The target was the S1 motif domain of polyribonucleotide nucleotidyltransferase from Phytoplasma australiense.

Target sequence: NSIYHAHISRFLNDKAGNILGAFAQVSPSIEGLIRFSKAKKENDVVKIGDKVLVKCVKINERGRIDFVLISKK

Starting nanobody (VHH), numbered sequentially along the chain: QVQLVESGGGLVQAGGSLRLSCAASGFTVSNYDMAWYRQAPGKQRELVAAILFFGSTRYADFVKGRFTISRGNAKNTVYLQMNSLSVEDTAVYYCATDDYGSPDDDALYWGQGTQVTVSS

Folding the sequences together gives this model.
């Protein structure tokens, strides 16, 4: 249930170019994925560089962190 | 279209080494997490190694320092260097990456696999 300060580093696109989510970077070596289908409606609009608060909800067996967006700053 | 093509498998004596390659097309490997899995007859497919897009690596406990995952970004290829092989490493080895277009958050694209056979 830890909450982290992060910034939006890049978008996740499918192979057709649709934006499915964004990566939030907590530090140079730590980044996690926000999927927009799981974000609250008021938080769906983010830009690269936006400062955000995120909550870690899952770390998969490969070590990828899944975040939910808590707020934009 | 996403494609993953594994190569480098074969027959090797215990104690030997192999280097597996996974040539990717339809996406840039440095932008995605990449992984190697393996499946021996009668067993479930299991994670061997992963390299996250930012470069962090993770290995299954059974690897015990013997294998190394890496990327060749100029060749859009992921490698698995396997050293000190034992009979227990005999399996089909698969390259995998996330299928973010799937409704299943954990869905993966898979290659066809390459057979590694370690003889005693």

Every structure and change in binding described here was predicted by computer rather than measured.

## Candidate 1: F53→Y and D98→W

With F53→Y in CDR2 and D98→W in CDR3, binding was predicted to be far poorer than for the starting design, the initial baseline. F53 had rested against target R10, F23 and E31, while D98 formed salt bridges with target R62 and R64. The variant could not be placed reliably. Trading an acid for a bulky ring beside two arginines was a plausible cause, though the swaps were not separated.

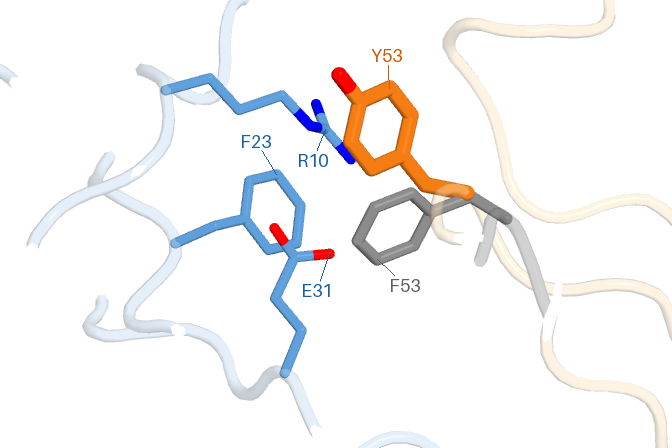
F53→Y beside target R10, F23 and E31, with the old side chain gray, the new one orange and the target's residues blue. Throughout, dashed lines are the polar contacts of just the one model drawn; the discussion ignores those that don't recur across predictions.

## Candidate 2: F53→L and Y100→D

As for F53→L with Y100→D, the pair was predicted to bind far more loosely, with no dependable pose. In CDR3, Y100 had lain against target L12, L33 and R35 and hydrogen-bonded to R64. A short, charged aspartate probably suited those leucines poorly, although the ring at binder position 53 was gone too.

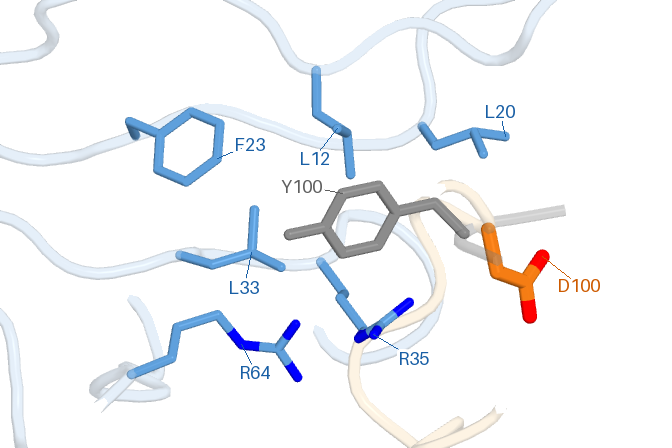
Y100→D laid onto the earlier design's pose, near target L12, L33, R35 and R64.

## Candidate 3: F53→H

Next to the baseline, the F53→H variant was predicted to bind about equally well, and it was not kept. Histidine still touched target F23, lost the contact with R10 and made a hydrogen bond to E31. The polar bond may have offset the lost packing.

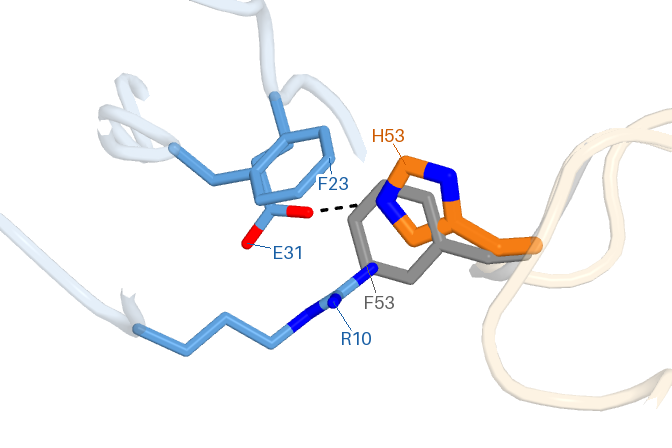
F53→H with target R10, F23 and E31.

## Candidate 4: D33→Y and D105→P

With D33→Y in CDR1 and D105→P in CDR3, expected binding was far poorer. D33 had only grazed target R64, but D105 had formed salt bridges with target R35 and K38, plus a backbone hydrogen bond to R35. No trustworthy pose emerged. Proline removed a charge and may have distorted the loop, though the tyrosine could also have contributed.

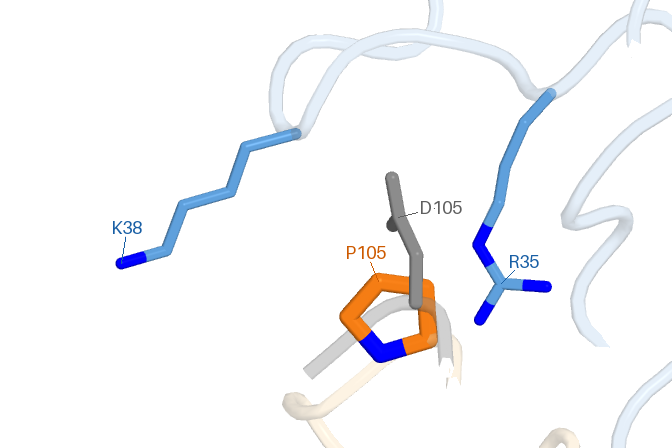
D105→P with target R35 and K38.

## Candidate 5: L52→P

In the case of L52→P in CDR2, modelled binding was much like the baseline's, and the swap was not adopted. Proline gave up leucine's contact with target G63, while binder N31 and F53 lost their contacts with target R10 and F23, respectively. In possible compensation, binder F54 reached target I30 and binder D106 gained a salt bridge to target R64.

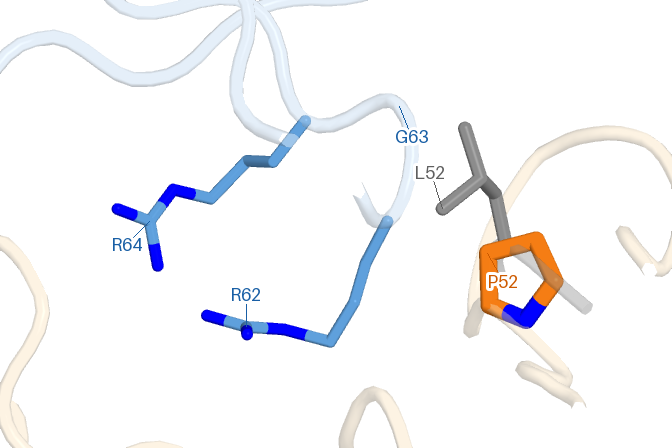
L52→P with target R62, G63 and R64.

## Candidate 6: R58→K

Compared with the baseline, the framework variant R58→K was predicted to bind about as well. Lysine preserved the positive charge and the contact with target R62. It added a hydrogen bond to the backbone of target E61 without evident benefit, so the binder kept its arginine.

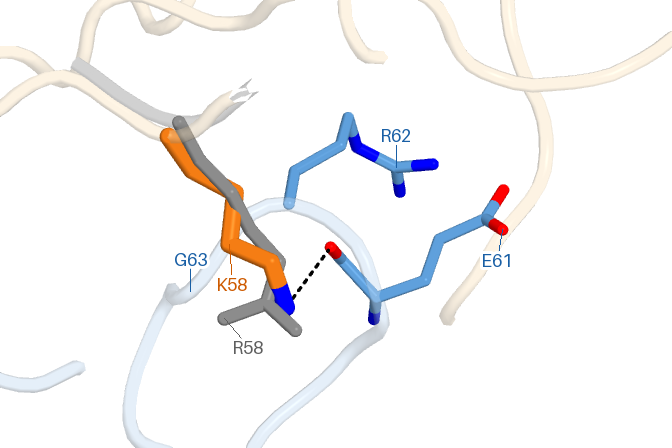
R58→K with target E61, R62 and G63.

## Candidate 7: N31→D and A35→V

When N31→D and A35→V were made in CDR1, predicted binding was poorer. D31 kept a backbone hydrogen bond to target R10 and added a salt bridge to it, and V35 touched target R62 as alanine had. However, binder L52 lost target G63, and binder L108 lost target R62. The branched valine may have disturbed a close fit, but neither swap was tested alone.

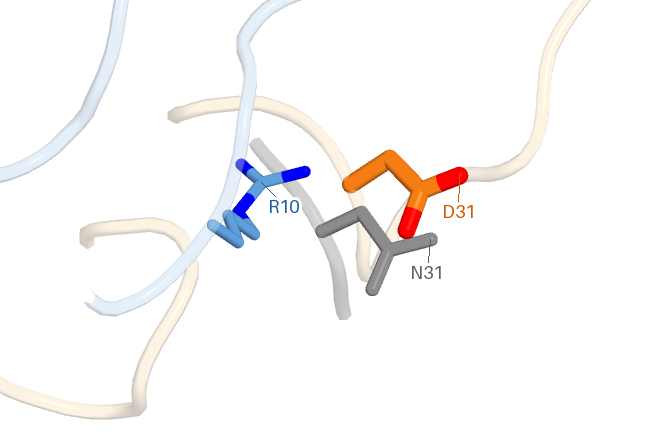
N31→D with target R10.

## Candidate 8: D98→L and D105→S

As for D98→L with D105→S, the prediction was much looser binding, and the pose was uncertain. These CDR3 aspartates had formed salt bridges to target R62 and R64, and to target R35 and K38, respectively. Neutral replacements presumably left that positive surface short of partners.

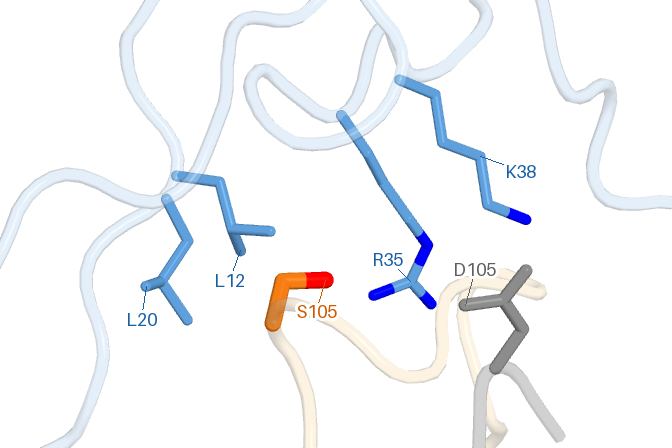
D105→S laid onto the earlier design's pose, near target L12, L20, R35 and K38.

## Candidate 9: D106→W

Against the baseline, the CDR3 variant D106→W was expected to bind worse. Tryptophan leaned on target R64 but gave up the salt bridge to target K58, and neighboring binder D105 lost its bridges to target R35 and K38. The added packing apparently could not replace those charge pairs.

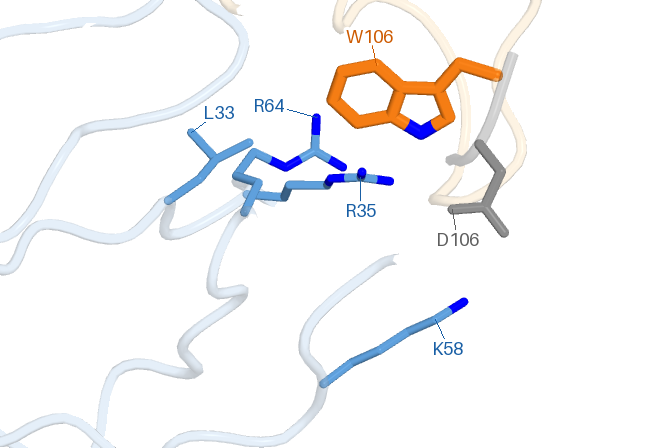
D106→W with target L33, R35, K58 and R64.

## Candidate 10: G26→W and R58→Y

With G26→W in CDR1 and R58→Y in the framework, computed binding was poorer. Position 26 only brushed target K15, before and after. Binder R58 had rested against target R62, whereas tyrosine hardly reached E61 or R62, and binder F53 lost target F23. Neither new ring seemed to find a useful surface.

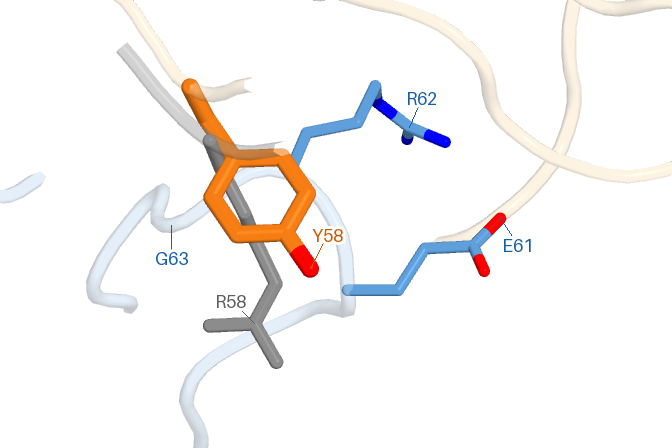
R58→Y with target E61, R62 and G63.

## Candidate 11: F53→S

For F53→S, the prediction was tighter binding, and this candidate became the baseline. The ring's contacts with target R10, F23 and E31 gave way to a hydrogen bond from serine to R10. Binder N31 lost its own bond to R10, while binder L52 gained contact with target R62. Since histidine had made little difference, serine's small size or its bond to R10 may have mattered more than polarity alone.

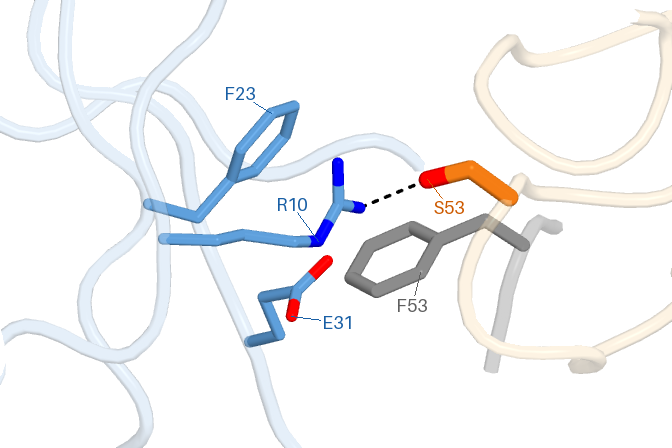
F53→S with target R10, F23 and E31.

## Candidate 12: A35→Q and A50→Q

Next to the new baseline, the variant with A35→Q in CDR1 and A50→Q in CDR2 was predicted to bind far worse, and it had no reliable pose. Both alanines had sat against target R62. Two longer glutamines probably left too little room for that arginine.

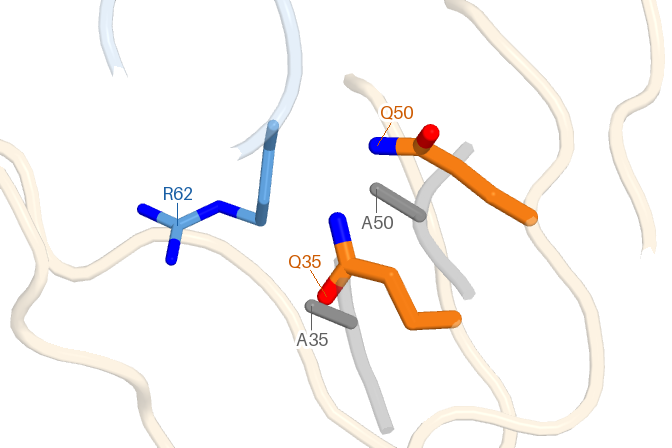
A35→Q and A50→Q with target R62.

## Candidate 13: L52→N

When L52→N was made, modelled binding was poorer. Leucine had touched target R62 and G63, while asparagine found no lasting partner. Target R64 also lost a salt bridge from binder D33 and a hydrogen bond from binder Y100. Because proline had been tolerated in the earlier baseline without steady contact, these indirect losses may have been the larger cost.

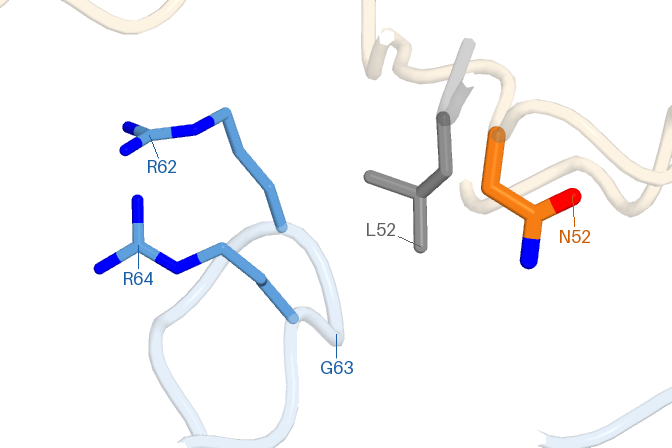
L52→N with target R62, G63 and R64.

## Candidate 14: G26→I

As for G26→I, the variant was predicted to bind more loosely. Isoleucine, like glycine, scarcely met target K15, so the contacts did not explain the result. CDR1 may have needed glycine's backbone freedom, which would also fit the earlier candidate carrying G26→W.

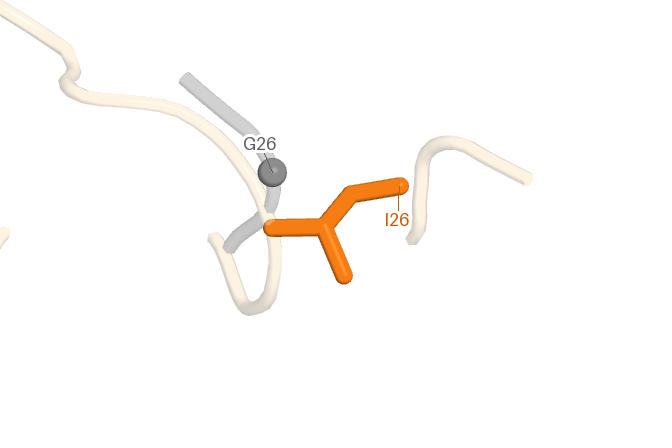
G26→I, with no target residue close enough to be drawn.

## Candidate 15: L52→K

Relative to the baseline, the L52→K variant was expected to bind worse. Lysine replaced leucine's packing with a hydrogen bond to the backbone of target G63. Target R64 gained bonds to binder D105 and D106 but, as with asparagine, lost those to binder D33 and Y100. A positive charge may also have been unwelcome among the target's arginines.

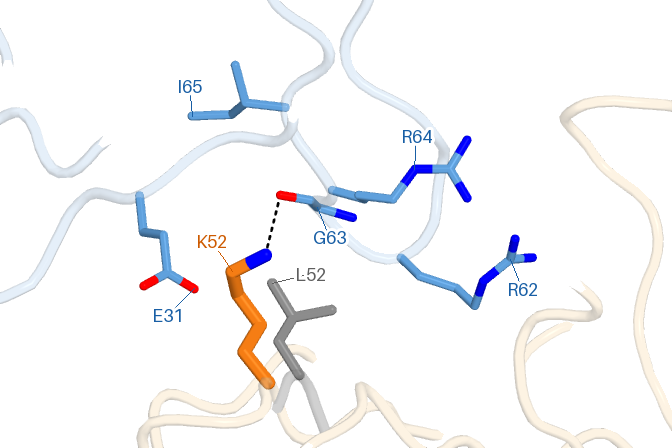
L52→K with target E31, R62, G63, R64 and I65.

## Candidate 16: Y32→H and F54→N

With Y32→H in CDR1 and F54→N in CDR2, predicted binding was far better, and both joined F53→S in the baseline. Y32 had hydrogen-bonded to the backbone of target N13, whereas histidine settled against D14 and K15. F54 had spread across target Q25, P28, S29 and E31, whereas asparagine hydrogen-bonded to E31.

The effects reached further. Binder D98 left target R62 and R64 for a salt bridge with K15, and binder A35 lost target R62. Binder T97 and S53 gained hydrogen bonds to target K15 and R64, respectively. The network around K15 may have driven the gain, but neither swap could be credited alone.

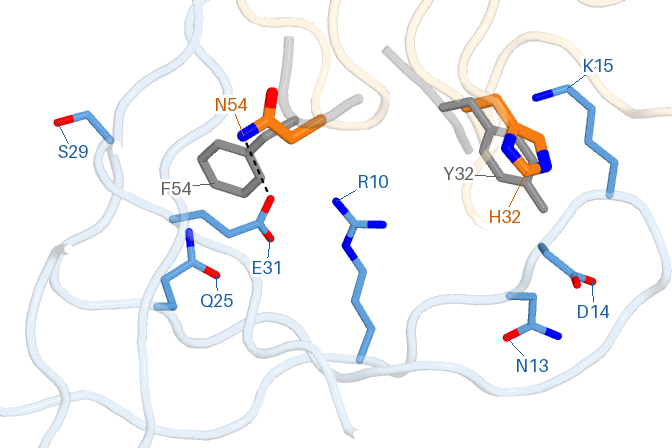
Y32→H and F54→N with target residues including N13, D14, K15 and E31.

## Candidate 17: T97→P and Y100→T

For T97→P with Y100→T in CDR3, the prediction was far looser binding, without a convincing pose. T97 had touched and hydrogen-bonded to target K15, and Y100 had covered target L12 and L33. Proline lacked threonine's hydroxyl and may have bent the loop, while the new T100 was probably too short to cover the leucines.

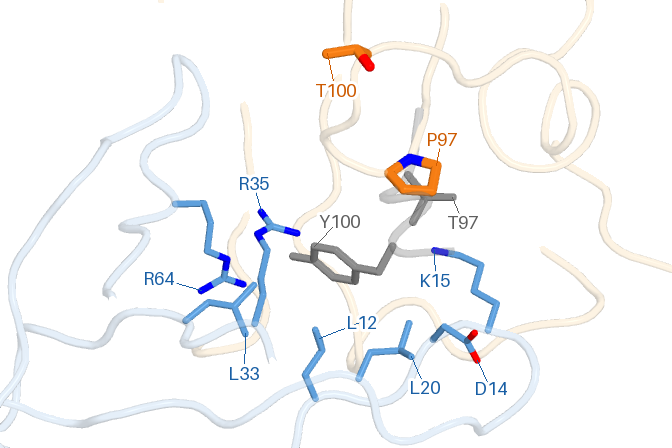
T97→P and Y100→T laid onto the earlier design's pose, near target L12, K15 and L33.

## What this target wants from a binder

The best design was candidate 16, carrying Y32→H, F53→S and F54→N, and it was predicted to bind far better than the start.

Final sequence: QVQLVESGGGLVQAGGSLRLSCAASGFTVSNHDMAWYRQAPGKQRELVAAILSNGSTRYADFVKGRFTISRGNAKNTVYLQMNSLSVEDTAVYYCATDDYGSPDDDALYWGQGTQVTVSS

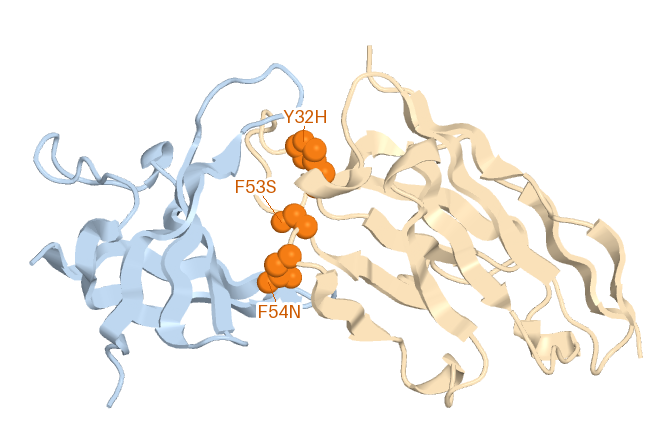
The whole final complex, with the target pale blue, the binder pale orange and the side chains that differ from the start as orange spheres.

The predictions favored acidic side chains facing this largely positive site: binder D33 with target R64, D98 with target K15, D105 with target R35 and K38, and D106 with target K58. The last two aspartates made their bridges despite lying near the like charge of target D66. An aromatic Y100 covered the hydrophobic patch at target L12 and L33. Of these binder positions, only 106 was changed alone, so the case for the others was less direct.

Around target E61 through R64, the favored binder kept framework Y37 and L47, a long basic residue at 58, leucines at 52 and 108, and small alanines at 35 and 50. Small hydrogen-bonding residues took the place of CDR2's phenylalanines: serine at 53, and asparagine at 54 when paired with histidine at 32, which lay against target D14 and K15.

The predictions argued against stripping CDR3 of its acids or the Y100 ring, enlarging positions 26, 35 and 50, or putting asparagine or lysine at 52. Both candidates with a new CDR3 proline also fared badly. An extra salt bridge or hydrogen bond did not guarantee better predicted binding, particularly when contacts elsewhere were lost.